Scientist: What surface does this minibinder cover? Its target is a cytochrome c domain-containing protein from a gammaproteobacterium.

Target sequence: MAVKKSRSGESVYTASCAGCHSIGVAGAPKFGNKADWASRLKRGMEDLVRVAIAGKGAMPPKGTCGTCSADELRAAIEHMTK

Starting binder: SSPIEVRATRFFAYEWSRNMTLAIELGVENSPDTRRFRNDANKLLADFDRKMKAAGSDAERERIKRRSERRFDRISRRFLRRILAAQ

Predicted structure:
Amino acid sequence: MAVKKSRSGESVYTASCAGCHSIGVAGAPKFGNKADWASRLKRGMEDLVRVAIAGKGAMPPKGTCGTCSADELRAAIEHMTK
Amino acid sequence: SSPIEVRATRFFAYEWSRNMTLAIELGVENSPDTRRFRNDANKLLADFDRKMKAAGSDAERERIKRRSERRFDRISRRFLRRILAAQ
């Protein structure tokens, strides 16, 4: 049995986050839009990961990725905020 | 965001995730059918977002939600039929 490796931020984004974050549905900060992410990033990456795990408003817990680790969610957020 | 918009947006997020996870598992993430699904879904969600911002009542928001969910379901069913038939 092979040990499952951590998914890339891009892969997690494409599968779970892009539906809302590509166009900013319901106020979701848009992929790659620095202005959308700026105030959120001021609170820190650890806060963003905590919010993603718990879900917030229209964003489901873990952005729908029930099997994602905190590190995988961090990688997805890093991918969206570049 | 209203509770009606929240529930609809969560519905779309899970539908998107189910569809894209399957496309990845089948190795068709970059196929024309998957590109069409993403394009159709993005257009639908942009229209949904615009209509929700303009809505003036919960009754109107509920109508927008139900119509948008039906449209997303149709797009999803067409997409799933096409990628499974290509097996």

Colleague: It covers a helical stretch around target Ala15 and Gly19, and loops carrying Val25, Ala58, Pro60 and Thr64. The surface offers mostly small side chains and exposed backbone. All structures and binding effects here come from evaluating computer models, not from measurement.

Scientist: The first trial is A13G+L45E. Binder Ala13 rests on target Pro60, and binder Leu45 on target Gly19. What happens?

Colleague: Computed binding goes down sharply, with no reliable placement of the binder. Glycine may loosen the first helix, and glutamate may bury a charge. The start remains the working design.

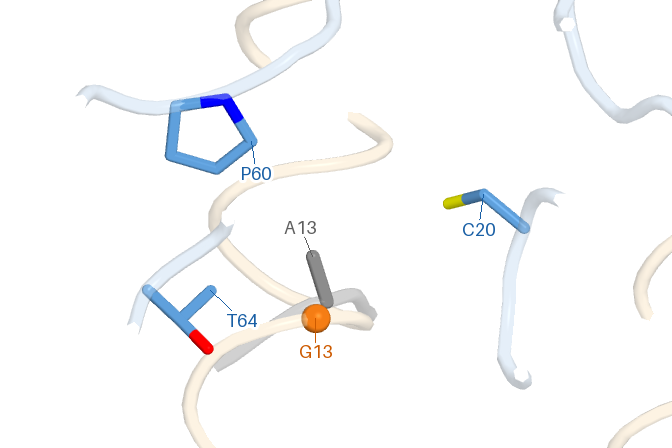
A13G overlaid on the earlier pose, with the old residue gray, the new orange, and target Cys20, Pro60 and Thr64 blue. Dashes in these pictures mark polar contacts in a single prediction; some don't hold up in repeat predictions, and the text doesn't count them.

Scientist: What about T9V+M20L+R38M? Binder Thr9 touches target Ala26 and Ala58, Met20 touches target Ala15, and Arg38 has no steady partner.

Colleague: Predicted binding is improved, and this becomes the working design. Val9 meets target Val25 and Ala58, Leu20 keeps target Ala15, and Met38 makes no lasting contact. Valine plausibly suits those nonpolar neighbours, though no mutation can be credited alone.

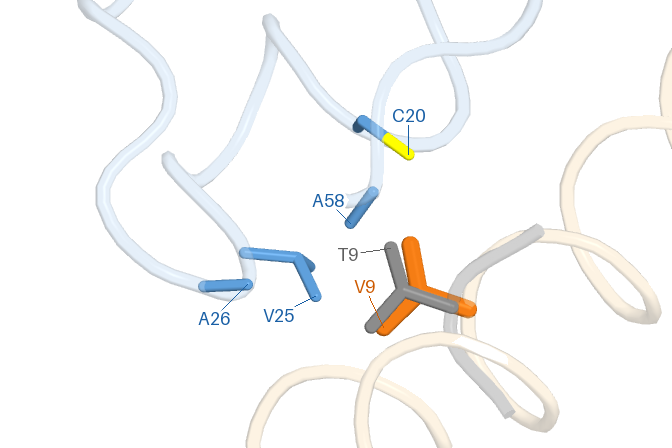
T9V beside target Val25, Ala26 and Ala58.

Scientist: In Y14P+S17N, binder Tyr14 starts against target Pro60 and Thr64, and Ser17 hydrogen-bonds to that threonine.

Colleague: The modelled interaction gets much weaker, and the binder's position is uncertain. Proline probably disrupts the first helix, obscuring any effect of asparagine.

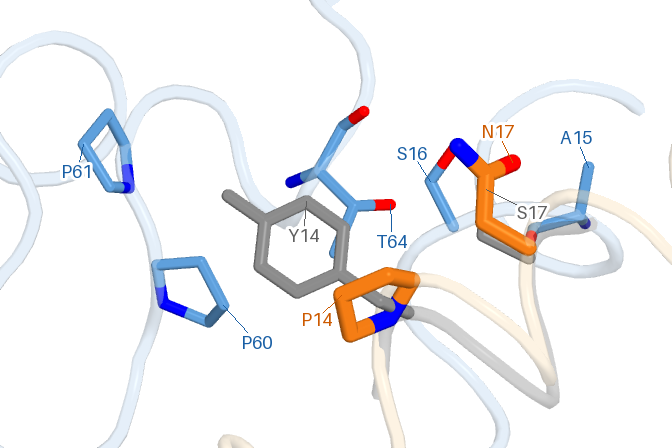
Y14P+S17N overlaid on the earlier pose, near target Ala15, Pro60 and Thr64.

Scientist: And E5A+L20N? Binder Glu5 grazes target Ala26, while Leu20 sits on target Ala15.

Colleague: That pair is predicted to bind worse. Ala5 has no steady contact, and Asn20 still reaches target Ala15. A polar amide may be a poorer partner for that methyl group, though losing glutamate could also matter.

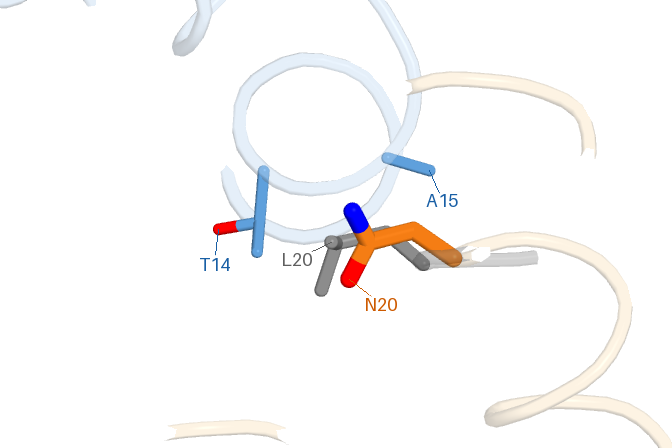
L20N beside target Thr14 and Ala15.

Scientist: Y14W+W16I+L20S changes binder Tyr14 and Leu20 along with Trp16, which covers target Ala18 and Gly19 and hydrogen-bonds to the backbone of target Thr14.

Colleague: Predicted binding is greatly reduced, with no trustworthy arrangement to inspect. Isoleucine cannot supply tryptophan's hydrogen bond or broad face, which may be part of the cause.

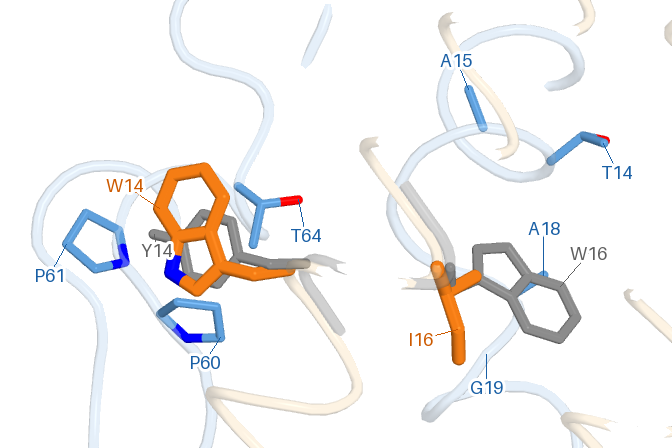
Y14W+W16I near target Thr14, Ala18, Gly19 and Pro60.

Scientist: How does S1T+V9I+Y14E fare? Binder Ser1 brushes target Ala26, Val9 spans target Val25 and Ala58, and Tyr14 spans target Pro60 and Thr64.

Colleague: Computed binding goes down a long way. Thr1 grazes target Ala58, Ile9 keeps only target Val25, and Glu14 only target Thr64. Binder Arg10 also loses its hydrogen bonds to the target backbone, suggesting that the altered packing unsettles its neighbours.

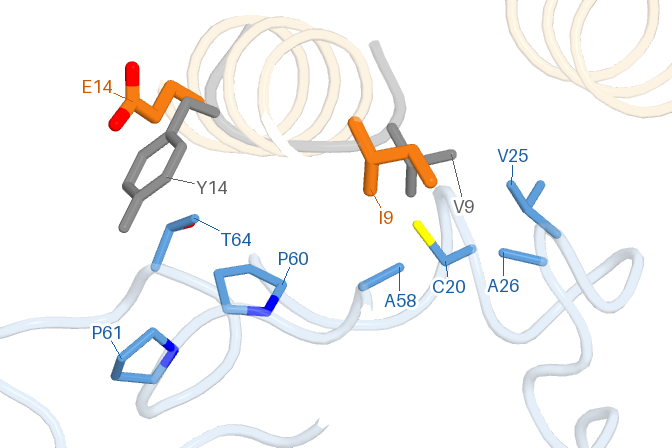
V9I+Y14E among target Val25, Ala58, Pro60 and Thr64.

Scientist: Take E5D+L20F, where binder Glu5 skims target Ala26 and Leu20 meets target Ala15.

Colleague: It is predicted to impair binding severely. Asp5 has no stable contact, Phe20 reaches target Thr14 and Ala15, and binder Ser17 stops packing against target Thr64. The ring may be too bulky here, but the shorter acid could share the blame.

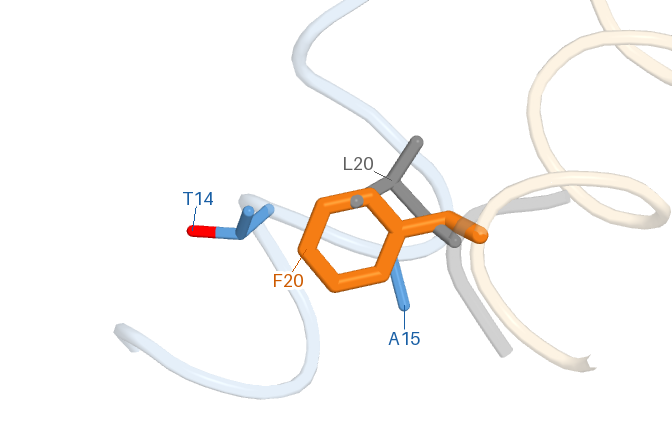
L20F beside target Thr14 and Ala15.

Scientist: What of R10A+Y14R? Binder Arg10 hydrogen-bonds to the backbone of target Gly57 and Met59 and lies over Ala58 and Pro60. Tyr14 shares that proline.

Colleague: The modelled interaction gets weaker. Ala10 makes no steady contact, Arg14 touches only target Thr64, and binder Ala13 leaves target Pro60. Losing the backbone bonds and uncovering the proline probably both contribute.

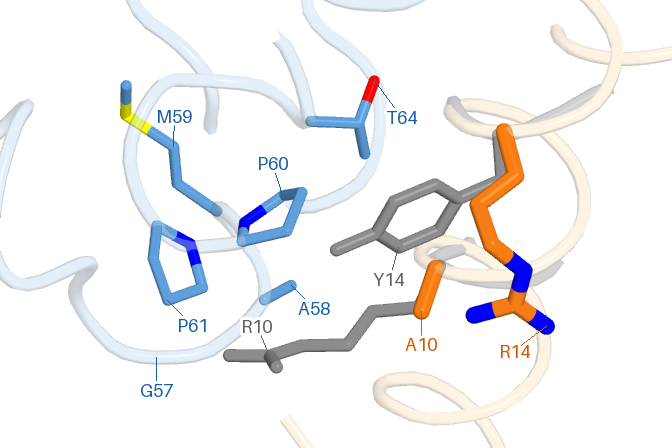
R10A+Y14R along target Gly57, Met59, Pro60 and Thr64.

Scientist: The next trial is Y14V+T21V+L45D. Binder Tyr14 covers target Pro60 and Thr64, Thr21 just reaches target Ala15, and Leu45 now rests on target Val25.

Colleague: Predicted binding is much reduced, and no dependable complex emerges. Valine at position 14 likely covers less surface, while aspartate would bring charge to a nonpolar patch.

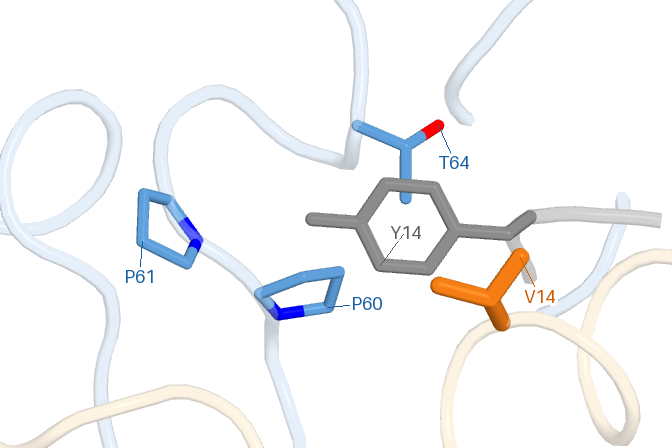
Y14V near target Pro60, Pro61 and Thr64.

Scientist: And L45D+A46E? Binder Leu45 contacts target Val25, and Ala46 lightly touches target Ile23.

Colleague: This is predicted to bind far worse, again without a credible placement. Adjacent acids would probably pay heavily for shedding water against those hydrophobic residues.

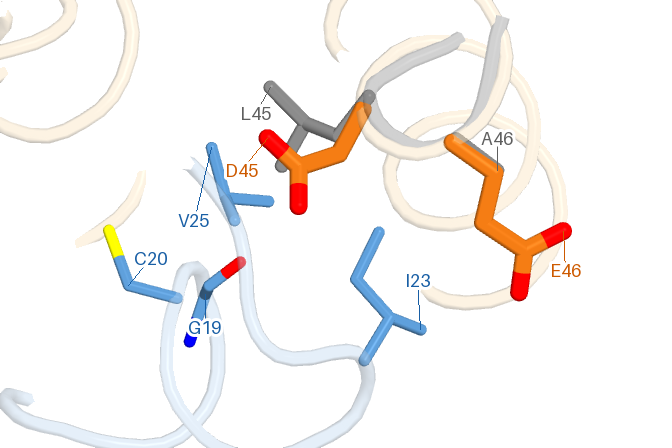
L45D+A46E overlaid on the earlier pose, near target Gly19, Ile23 and Val25.

Scientist: In I4V+V6I, binder Ile4 has no regular target contact, while Val6 lies against target Gly57 and Ala58.

Colleague: Computed binding goes up, so both mutations join the working design. Val4 stays off the interface, and Ile6 keeps the same partners. Its extra carbon may fit the loop more snugly, but the contacts alone don't explain the gain.

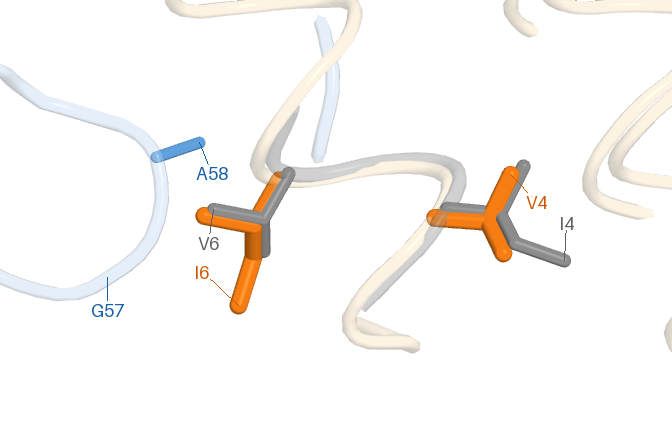
I4V+V6I with target Gly57 and Ala58.

Scientist: What about R10H+W16F+L20A? Binder Arg10 and Trp16 both bond to target backbone, and Leu20 currently touches target Thr14 and Ala15.

Colleague: The modelled interaction gets far weaker. His10 keeps the bond to target Gly57 but not Met59. Phe16 covers target Ala18 and Gly19 without bonding to Thr14, and Ala20 retains only target Ala15. Similar packing apparently cannot make up for the missing hydrogen bonds.

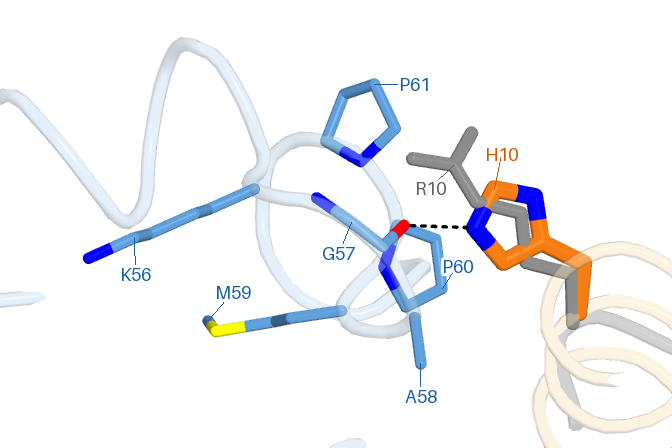
R10H beside target Gly57, Ala58, Met59 and Pro60.

Scientist: Then E5D+L45M, with binder Glu5 at the edge of target Ala26 and Leu45 on target Val25?

Colleague: Predicted binding is reduced. Met45 touches both target Gly19 and Val25, while Asp5 has no steady partner. These contacts offer no clear explanation, though aspartate's poor fit to helices is one possibility.

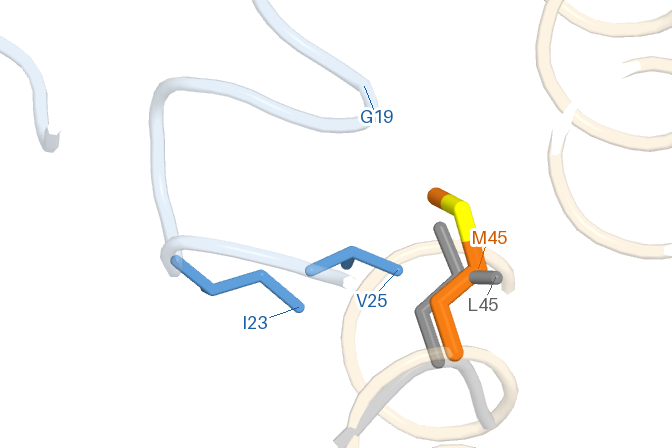
L45M near target Gly19, Ile23 and Val25.

Scientist: In F12L+I24F, binder Phe12 has no steady target contact, and Ile24 only brushes target Ser11 and Ala15.

Colleague: The pair is predicted to improve binding and is carried forward. Phe24 lies against target Ser11, Thr14 and Ala15, while Leu12 stays off the interface. On the binder's second helix, Leu45 shifts to target Gly19 and Phe48 picks up target Val25. The new ring's wider coverage is a plausible cause, although an indirect effect of Leu12 remains possible.

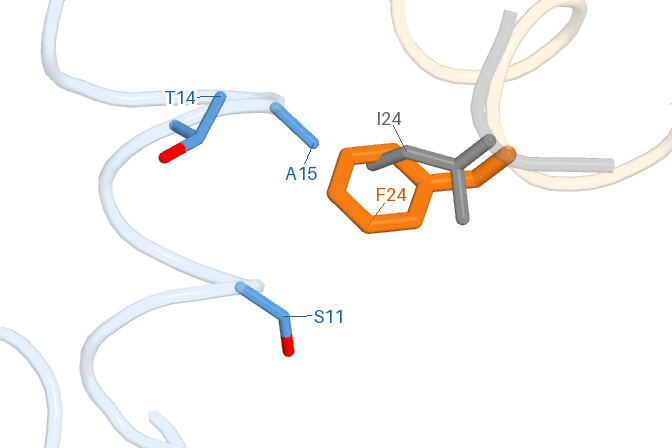
I24F beside target Ser11, Thr14 and Ala15.

Scientist: How about S1V+S17F+F24E? Binder Ser1 grazes target Ala26, Ser17 bonds to target Thr64, and Phe24 covers that helical patch.

Colleague: Computed binding goes down steeply. Val1 still makes only a glancing contact. Phe17 touches target Ser16, Thr64 and Cys65 without the hydrogen bond, and Glu24 trades the ring's packing for a bond to target Ser11. Binder Tyr14 loses target Pro60, so bulk at position 17 may be lifting the helix.

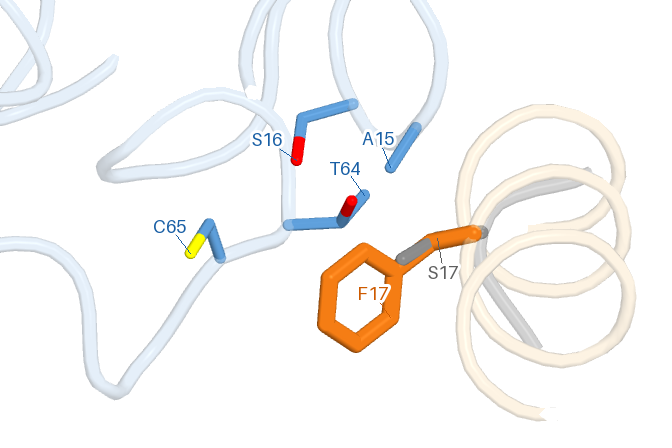
S17F among target Ser16, Thr64 and Cys65.

Scientist: For E5Q+A13N+A46L, binder Ala13 sits on target Pro60, while Glu5 and Ala46 skim target Ala26 and Ile23, respectively.

Colleague: It is predicted to bind much worse. Gln5 changes little, Leu46 packs against target Ile23, and Asn13 adds hydrogen bonds to target Thr64 and the backbone of target Ser16. But binder Ser17 loses its bond to that threonine, and Tyr14 leaves target Pro60. Asparagine may gain its contacts at its neighbours' expense.

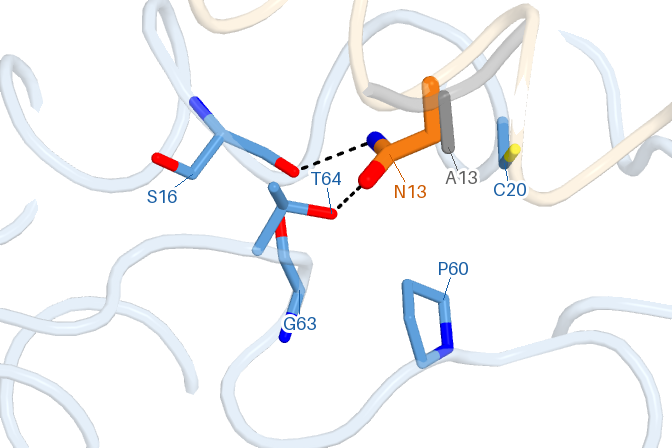
A13N among target Ser16, Pro60 and Thr64.

Scientist: And R10L+L45Y+A46L? Binder Arg10 bonds to target Gly57 and Met59, Leu45 covers target Gly19, and Ala46 brushes target Ile23.

Colleague: The modelled interaction gets much weaker, leaving the binder's placement unresolved. Leucine cannot make arginine's hydrogen bonds, and tyrosine may crowd the second helix's contact surface.

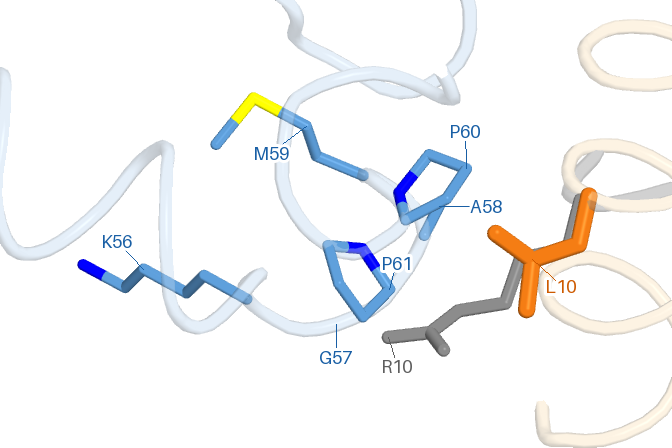
R10L overlaid on the earlier pose, near target Gly57, Met59 and Pro60.

Scientist: Which design comes out best overall?

Colleague: The one combining T9V+M20L+R38M, I4V+V6I and F12L+I24F. It is predicted to bind far better than the start, and its interface is modelled with confidence.

Final binder: SSPVEIRAVRFLAYEWSRNLTLAFELGVENSPDTRRFMNDANKLLADFDRKMKAAGSDAERERIKRRSERRFDRISRRFLRRILAAQ

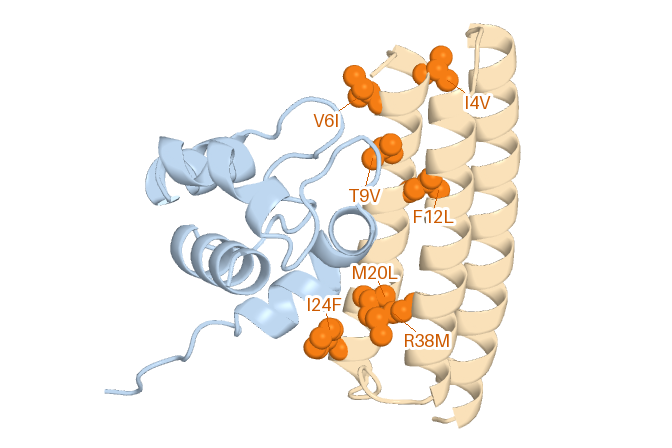
The final complex, with the target pale blue, the binder pale orange, and side chains that differ from the start as orange spheres.

Scientist: So what does this target want from a binder?

Colleague: The predictions favor nonpolar coverage around well-placed hydrogen bonds, although the mutations come in groups, so individual preferences are inferences. On the binder's first helix, Arg10 and Trp16 bond to target backbone, and small Ser17 bonds to target Thr64. Compact Ala13 and aromatic Tyr14 cover target Pro60. Aliphatic Ile6 and Val9 fit the loops, while Leu20 and aromatic Phe24 cover the patch around target Ala15.

On the second helix, they favor hydrophobic Leu45 and Phe48 over target Gly19 and Val25. Binder Asn42 and Asp49, never varied, add hydrogen bonds to target Ser22 and the backbone of target Ala26.

They disfavor acids facing nonpolar patches, glycine or proline in the first helix, extra bulk at binder positions 13 and 17, and new contacts that displace the existing hydrogen bonds.